The target is a response regulator from Bacteroidales, possibly a single domain of it.

Target sequence: MSSSGYILIVDDSVTNQVLLESILEEEGYKTITVSNIKEAWLRIEKERPRLILLDLLMPNTTGVEFLQEFMASSFAKHIPVFVVSAANTSYYKEKCKALGVNEFFPKPVDIKYLISRVKQVLSNQ

Starting antibody Fv, numbered sequentially along each chain: VH: DVQLQESGPSLVKPSQTLSLTCSVTGDSITNYYWSWIRKFPGNRLEYMGYVDSEGNTYYNPSLKSRISITRDTSKNQYYLDLNSVTTEDTATYYCANTTKGYWGQGTLVTVSA VL: DIVLTQSPATLSVTPGNSVSLSCRASQSVDIVLHWYQQKSHESPRLLIKAASIRVSGIPSRFSGSGSGTDFTLSINSVETEDFGMYFCQQLYSSPRTFGGGTKLEIK

Predicted starting complex, target first:
Amino acid sequence: MSSSGYILIVDDSVTNQVLLESILEEEGYKTITVSNIKEAWLRIEKERPRLILLDLLMPNTTGVEFLQEFMASSFAKHIPVFVVSAANTSYYKEKCKALGVNEFFPKPVDIKYLISRVKQVLSNQ
Amino acid sequence: DVQLQESGPSLVKPSQTLSLTCSVTGDSITNYYWSWIRKFPGNRLEYMGYVDSEGNTYYNPSLKSRISITRDTSKNQYYLDLNSVTTEDTATYYCANTTKGYWGQGTLVTVSA
Amino acid sequence: DIVLTQSPATLSVTPGNSVSLSCRASQSVDIVLHWYQQKSHESPRLLIKAASIRVSGIPSRFSGSGSGTDFTLSINSVETEDFGMYFCQQLYSSPRTFGGGTKLEIK
């Protein structure tokens, strides 16, 4: 079921990087992981990912700042965003909803549910 | 179908620099972390260091003053330089991505006068 | 450095029997632990990712469990091709470290 393209993982936590890479790659998806927003933009501009998995809690710059910039860009029309974050407060959830995030997954991640949603979203492409 | 292949000398004299090349095919080295691992006689594995997708490096503190990992993205290769070797550096050297389980075949480097 | 202590150092087993290999970390590594097999004159082969995720193509007789500091690799009904060295590796903290290995041997 895997096709060309990749899933972009934006997360600076080694645990989350390894977990997300491991579960998605065993489902046949190519993943590329970046640990900061600057590298996320470089990847998106070089080759659009099929999906972005984004952590909101990163040092120096929050994932919310990335989301605001991304959702204002022309890329947002073509690339779905899943938020995967320990920032599971009503403030972050409401902010993500207002910004148009496709799905929010609190950490620790429900692996089966995440995989099912990834499959569903990517099958519509 | 990412493949890694080590190349370099199999014999290095004490006090010299051990220099190895890893050639990567099947994907761009800018996409992942790339490491050097060595296996000593007696089956002990040591993680020597890595170069990340941005070109930044991390080195095992036990080697920090002697190790250098570099890359050439146009050749899709990355490199190990280990300075001032002794007989204790005799090992099989691997290029690898241990997160994804990609490994080269390994190359035995003997440090001997 | 996080020390990974593997036990036993050597496991003698008759093919067809089941075994468990232990890896204990000196401090928590969450689930960020991989299991490798290495046969003589071969490169390490990744068996299990993130404590419990079996790599595609690895036989179902291999399974991994654990989190935090205590991890187990189980091999149900050992086959002759399974003999060799087994290593755990933590990728949680720098420097990334390997266990000392368990040798699985016949008898």

All structures and binding outcomes here are computed predictions, not measurements.

## Variant 1

For the binder carrying H:S53->R, predicted association is strongly disfavored relative to the starting design. (H: and L: mark the binder's heavy and light chains; unprefixed residues are the target's.) The CDR-H2 serine only grazes T33 and R43, and with arginine no reliable pose emerges. A long, positive side chain beside R43 may bring both crowding and repulsion.

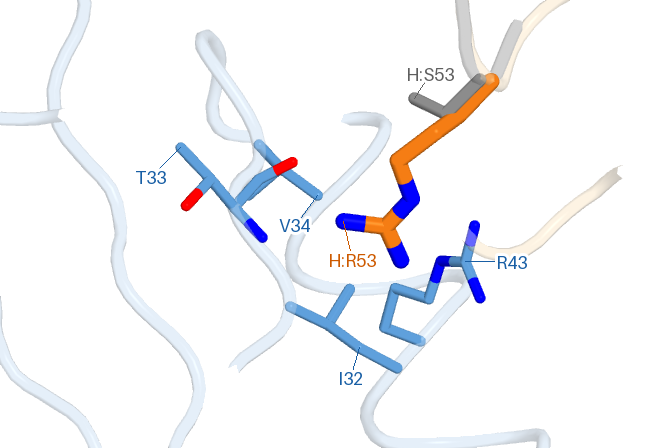
H:S53->R on the earlier design's pose, with the old side chain gray, the new one orange, and target residues I32, T33, V34 and R43 blue. Here and below, any dashes link polar atoms that lie close in one sampled model; the description keeps to bonds found in a majority of the models.

## Variant 2

Once H:D27->Q, L:I31->L and L:V55->K are in the sequence, predicted affinity is lower. The salt bridge from H:D27 to K30 dwindles to a faint contact, and leucine fails to keep the packing of L:I31 against L19. L:K55, like the valine, only brushes E26. Elsewhere, H:Y32 gains a hydrogen bond to the T31 backbone, while L:K49 loses its salt bridge to E25. The losses plausibly explain the decline, but no one replacement can be blamed.

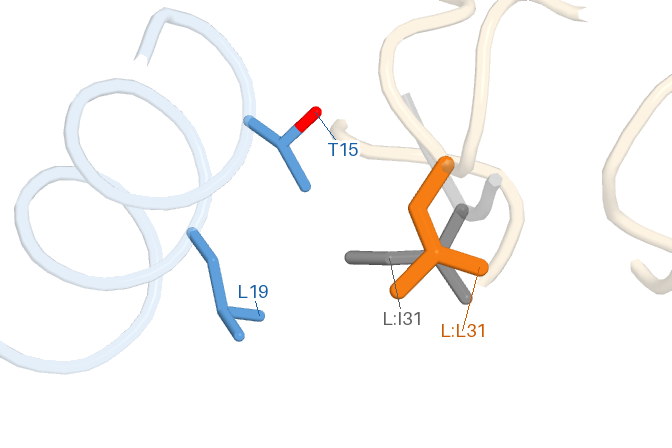
L:I31->L with target residues T15 and L19.

## Variant 3

Introduce H:Y32->W and what you get is a steep decline in predicted binding. The CDR-H1 tyrosine lies lightly against K30 and T31, whereas the tryptophan variant cannot be placed with confidence. The larger ring may not fit, though the sparse original contacts say little.

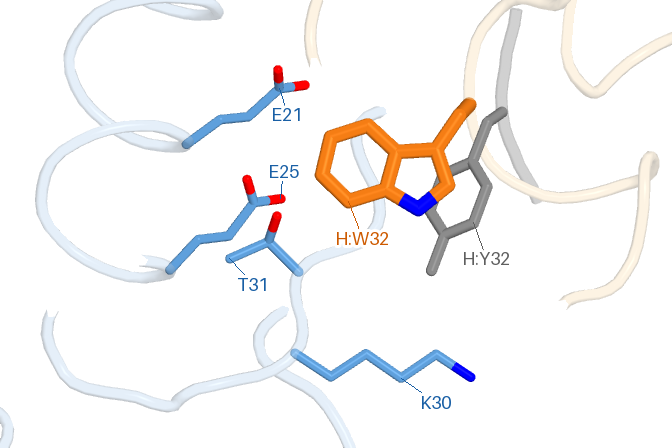
H:Y32->W on the earlier design's pose, with E21, E25, K30 and T31.

## Variant 4

The L:I53->M variant is set against the running best, and its modelled binding is far inferior. This CDR-L2 isoleucine packs against S22, I23 and E26 on a target helix. Methionine, also hydrophobic, gives no dependable pose, which suggests that the compact, branched shape matters.

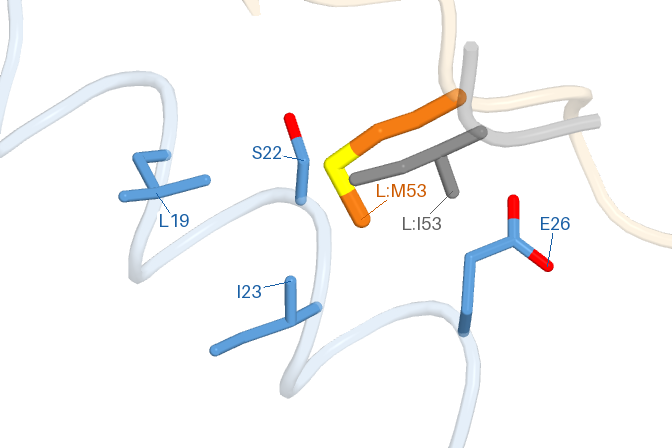
L:I53->M with L19, S22, I23 and E26.

## Variant 5

With L:H34->Y, the binder is predicted to bind more avidly. The CDR-L1 histidine scarcely reaches V18, while tyrosine packs against it, and L:I31 gains contact with T15. The longer aromatic side chain probably covers this hydrophobic part of the helix more fully. This variant becomes the running best.

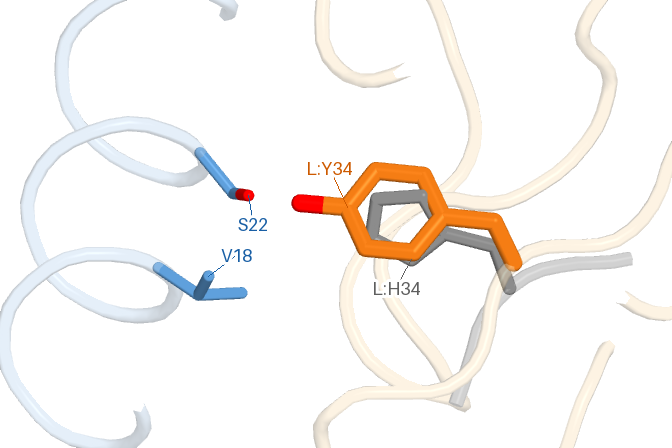
L:H34->Y with V18 and S22.

## Variant 6

For the binder carrying H:K100->R, predicted association is on par with the running best. Arginine keeps the CDR-H3 salt bridge to E25, adds packing and a salt bridge with E21, and hydrogen-bonds to T31. However, L:K49 loses its bridge to E25 and L:I53 its packing against E26. Gains and losses appear to cancel, and lysine stays.

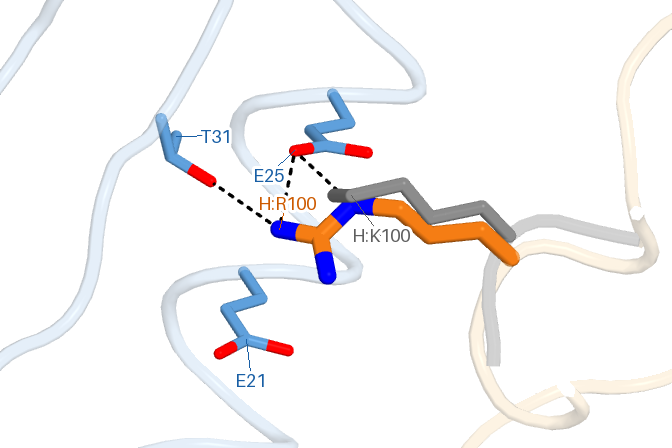
H:K100->R with E21, E25 and T31.

## Variant 7

Once L:D30->N, L:V32->P and L:R54->K are in the sequence, computed affinity is much lower. L:N30 still rests against T15 but lacks the aspartate's hydrogen bond to it. Proline retains the valine's contacts with V14, T15 and V18, and L:54 remains at the fringe of E26. H:T30 gains a hydrogen bond to K46, and L:I53 slips off E26. These modest shifts do not readily explain so large a drop. Proline might strain CDR-L1, but its effect is not isolated.

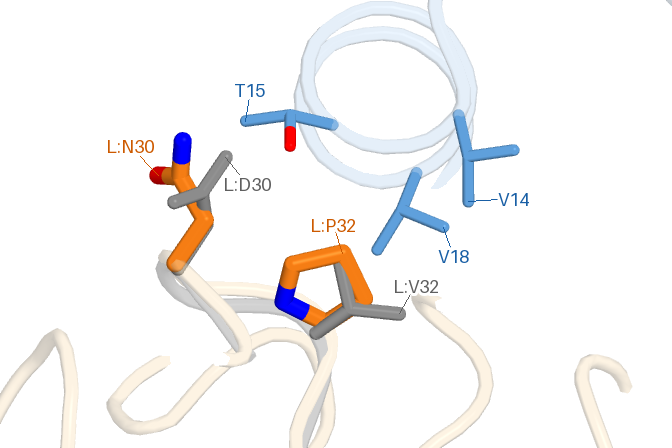
L:V32->P and L:D30->N with V14, T15 and V18.

## Variant 8

Introduce H:D27->V and the result is a sharp decline in predicted binding. Valine cannot replace the salt bridge from this CDR-H1 aspartate to K30, and no trustworthy pose is found. As with the glutamine in variant 2, the missing negative charge is a likely cause.

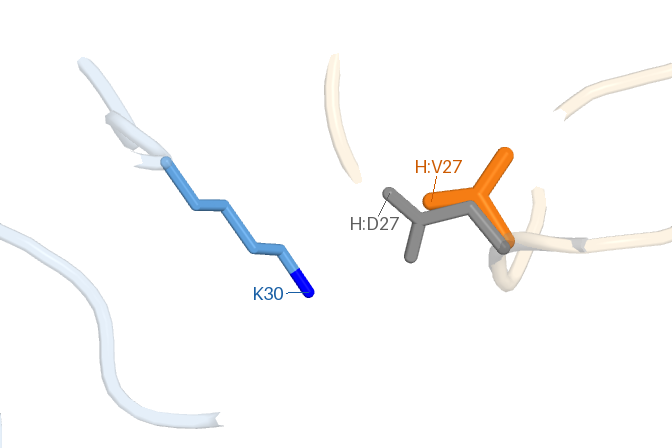
H:D27->V on the earlier design's pose, with K30.

## Variant 9

Set against the running best, the L:A50->V variant shows markedly inferior modelled binding. The CDR-L2 alanine just skims V18 and S22. Valine packs against V18 and L19, but L:I31 loses L19 and L:I53 loses S22. The extra bulk seems to push its neighbors off the helix.

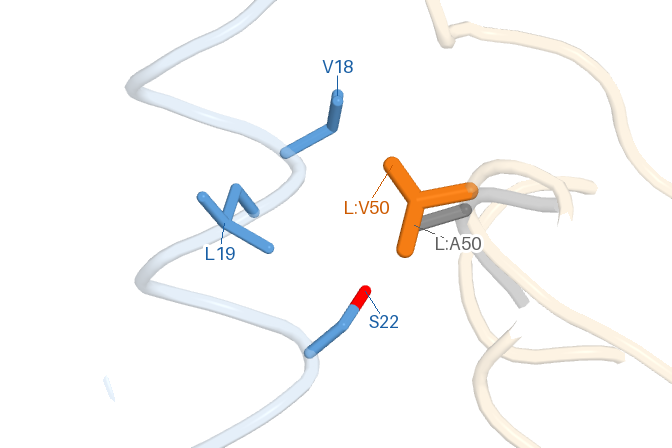
L:A50->V with V18, L19 and S22.

## Variant 10

With L:V32->W, the binder is expected to bind far less avidly. The CDR-L1 valine nestles against V14, T15 and V18, while tryptophan leaves the binding arrangement uncertain. A site already in close contact with three residues probably has no room for an indole.

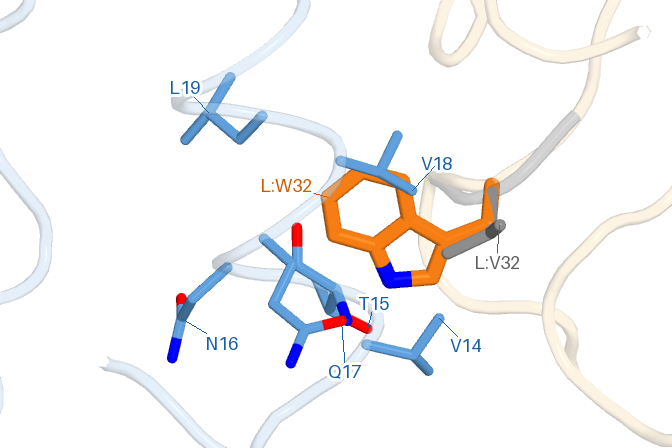
L:V32->W on the earlier design's pose, with the target stretch from V14 to L19.

## Variant 11

For the binder carrying H:D27->A, predicted association is heavily disfavored relative to the running best. Alanine offers K30 no charged partner, and again there is no convincing pose. Since a small side chain fares as poorly as valine, the lost salt bridge is a likelier cause than crowding.

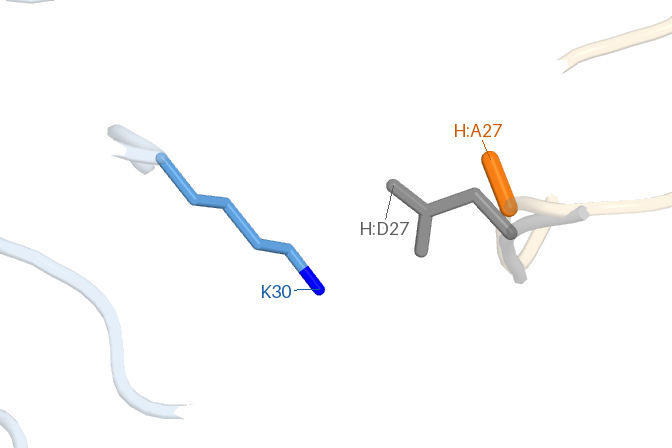
H:D27->A on the earlier design's pose, with K30.

## Variant 12

Once H:T99->R is in the sequence, predicted affinity is higher. The CDR-H3 threonine has no lasting contact with the target. Arginine hydrogen-bonds to Q17, packs against V18 and E21, and forms a salt bridge with E21. Its long stem and charged tip appear to suit this partly hydrophobic, partly acidic surface, and no other contact is given up. It joins L:Y34 in the running best.

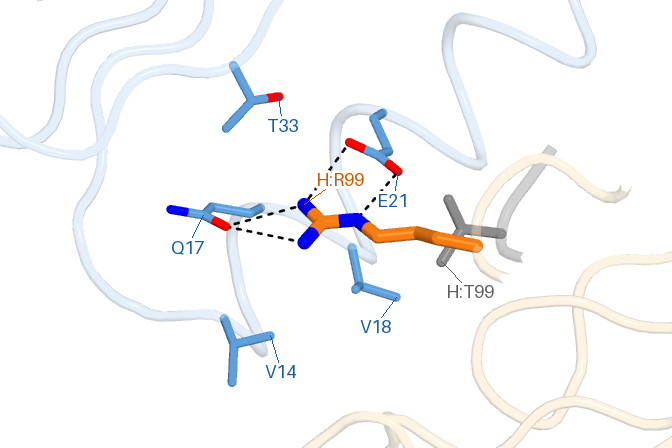
H:T99->R with V14, Q17, V18, E21 and T33.

## Variant 13

Introduce H:R99->N and what follows is a large decline in computed binding. Short, neutral asparagine makes only a glancing contact with E21 and loses the arginine's other interactions. L:Y92 also loses its packing against V14. Taken with the original threonine, this suggests that polarity is not enough without reach or positive charge. Arginine stays.

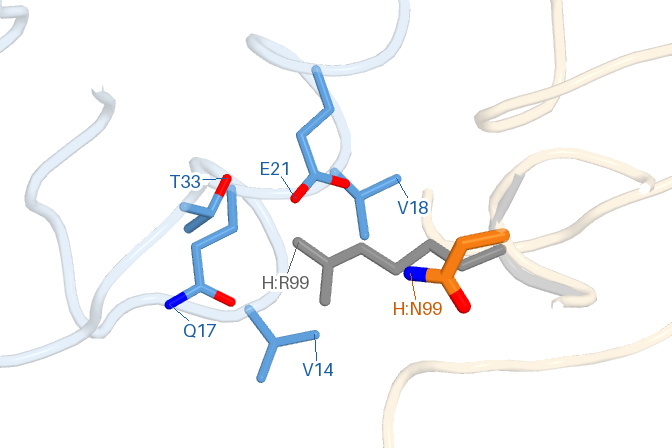
H:R99->N with V14, Q17, V18, E21 and T33.

## Variant 14

The H:E54->Q variant is compared with the running best, and its predicted binding is essentially indistinguishable. The CDR-H2 glutamate lies against E39 despite their shared negative charge. Glutamine keeps the packing and removes the like-charge pairing, so any repulsion apparently costs little. Glutamate is retained.

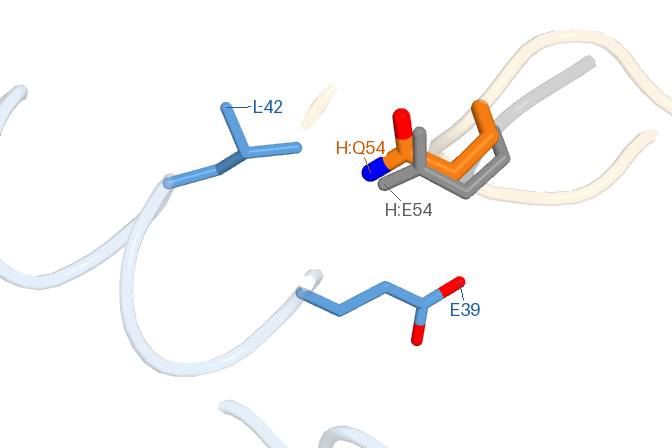
H:E54->Q with E39 and L42.

## Variant 15

With H:Y33->E, H:S53->Q and L:Y34->H, the binder is predicted to bind more avidly. Neither residue at H:33 contacts the target consistently. H:Q53 hydrogen-bonds to the backbone of T33 in a target strand, where serine merely grazed R43. Unlike the arginine of variant 1, it offers reach without positive charge. Restoring histidine at L:34 gives up the tyrosine's packing against V18. The new hydrogen bond is a plausible source of the gain, but the three effects cannot be separated. All three replacements are kept.

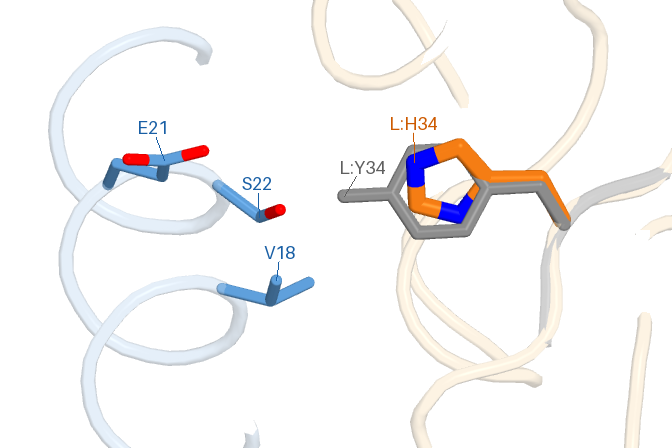
L:Y34->H with V18, E21 and S22.

## The final design

Variant 15 is the best overall, with a confidently modelled interface and far better predicted binding than the start. It differs from the start by H:Y33->E, H:S53->Q and H:T99->R.

Final sequence: VH: DVQLQESGPSLVKPSQTLSLTCSVTGDSITNYEWSWIRKFPGNRLEYMGYVDQEGNTYYNPSLKSRISITRDTSKNQYYLDLNSVTTEDTATYYCANTRKGYWGQGTLVTVSA VL: DIVLTQSPATLSVTPGNSVSLSCRASQSVDIVLHWYQQKSHESPRLLIKAASIRVSGIPSRFSGSGSGTDFTLSINSVETEDFGMYFCQQLYSSPRTFGGGTKLEIK

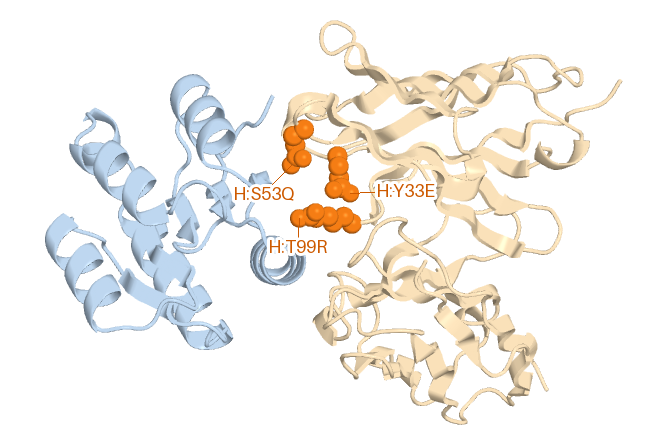
The final complex, with the target pale blue, the binder pale orange, and side chains that differ from the start as orange spheres.

## What the predictions favor

Along the helix from V14 to E26, the predictions favor compact hydrophobic side chains: L:V32 against V14, T15 and V18, L:I31 against L19, and L:I53 against S22 and I23, with a small alanine at L:50. Tyrosine at L:34 helps as a single replacement, though the best design does without it.

The helix's acidic residues call for long, positive partners: arginine at H:99 for E21, lysine or arginine at H:100 for E25, and L:K49 for E25 and E26. K30 calls for a negative partner, supplied by H:D27. Hydrogen bonds complete the modelled interface, from L:D30 to T15, L:S56 to E26, H:T30 and H:N31 to R43, and H:Q53 to the T33 backbone. H:54 accepts glutamate or glutamine.

The predictions argue against neutralizing H:D27, short neutral residues at H:99, arginine at H:53, tryptophan at H:32 or L:32, valine at L:50 and methionine at L:53. New contacts are most promising when they leave the existing ones intact.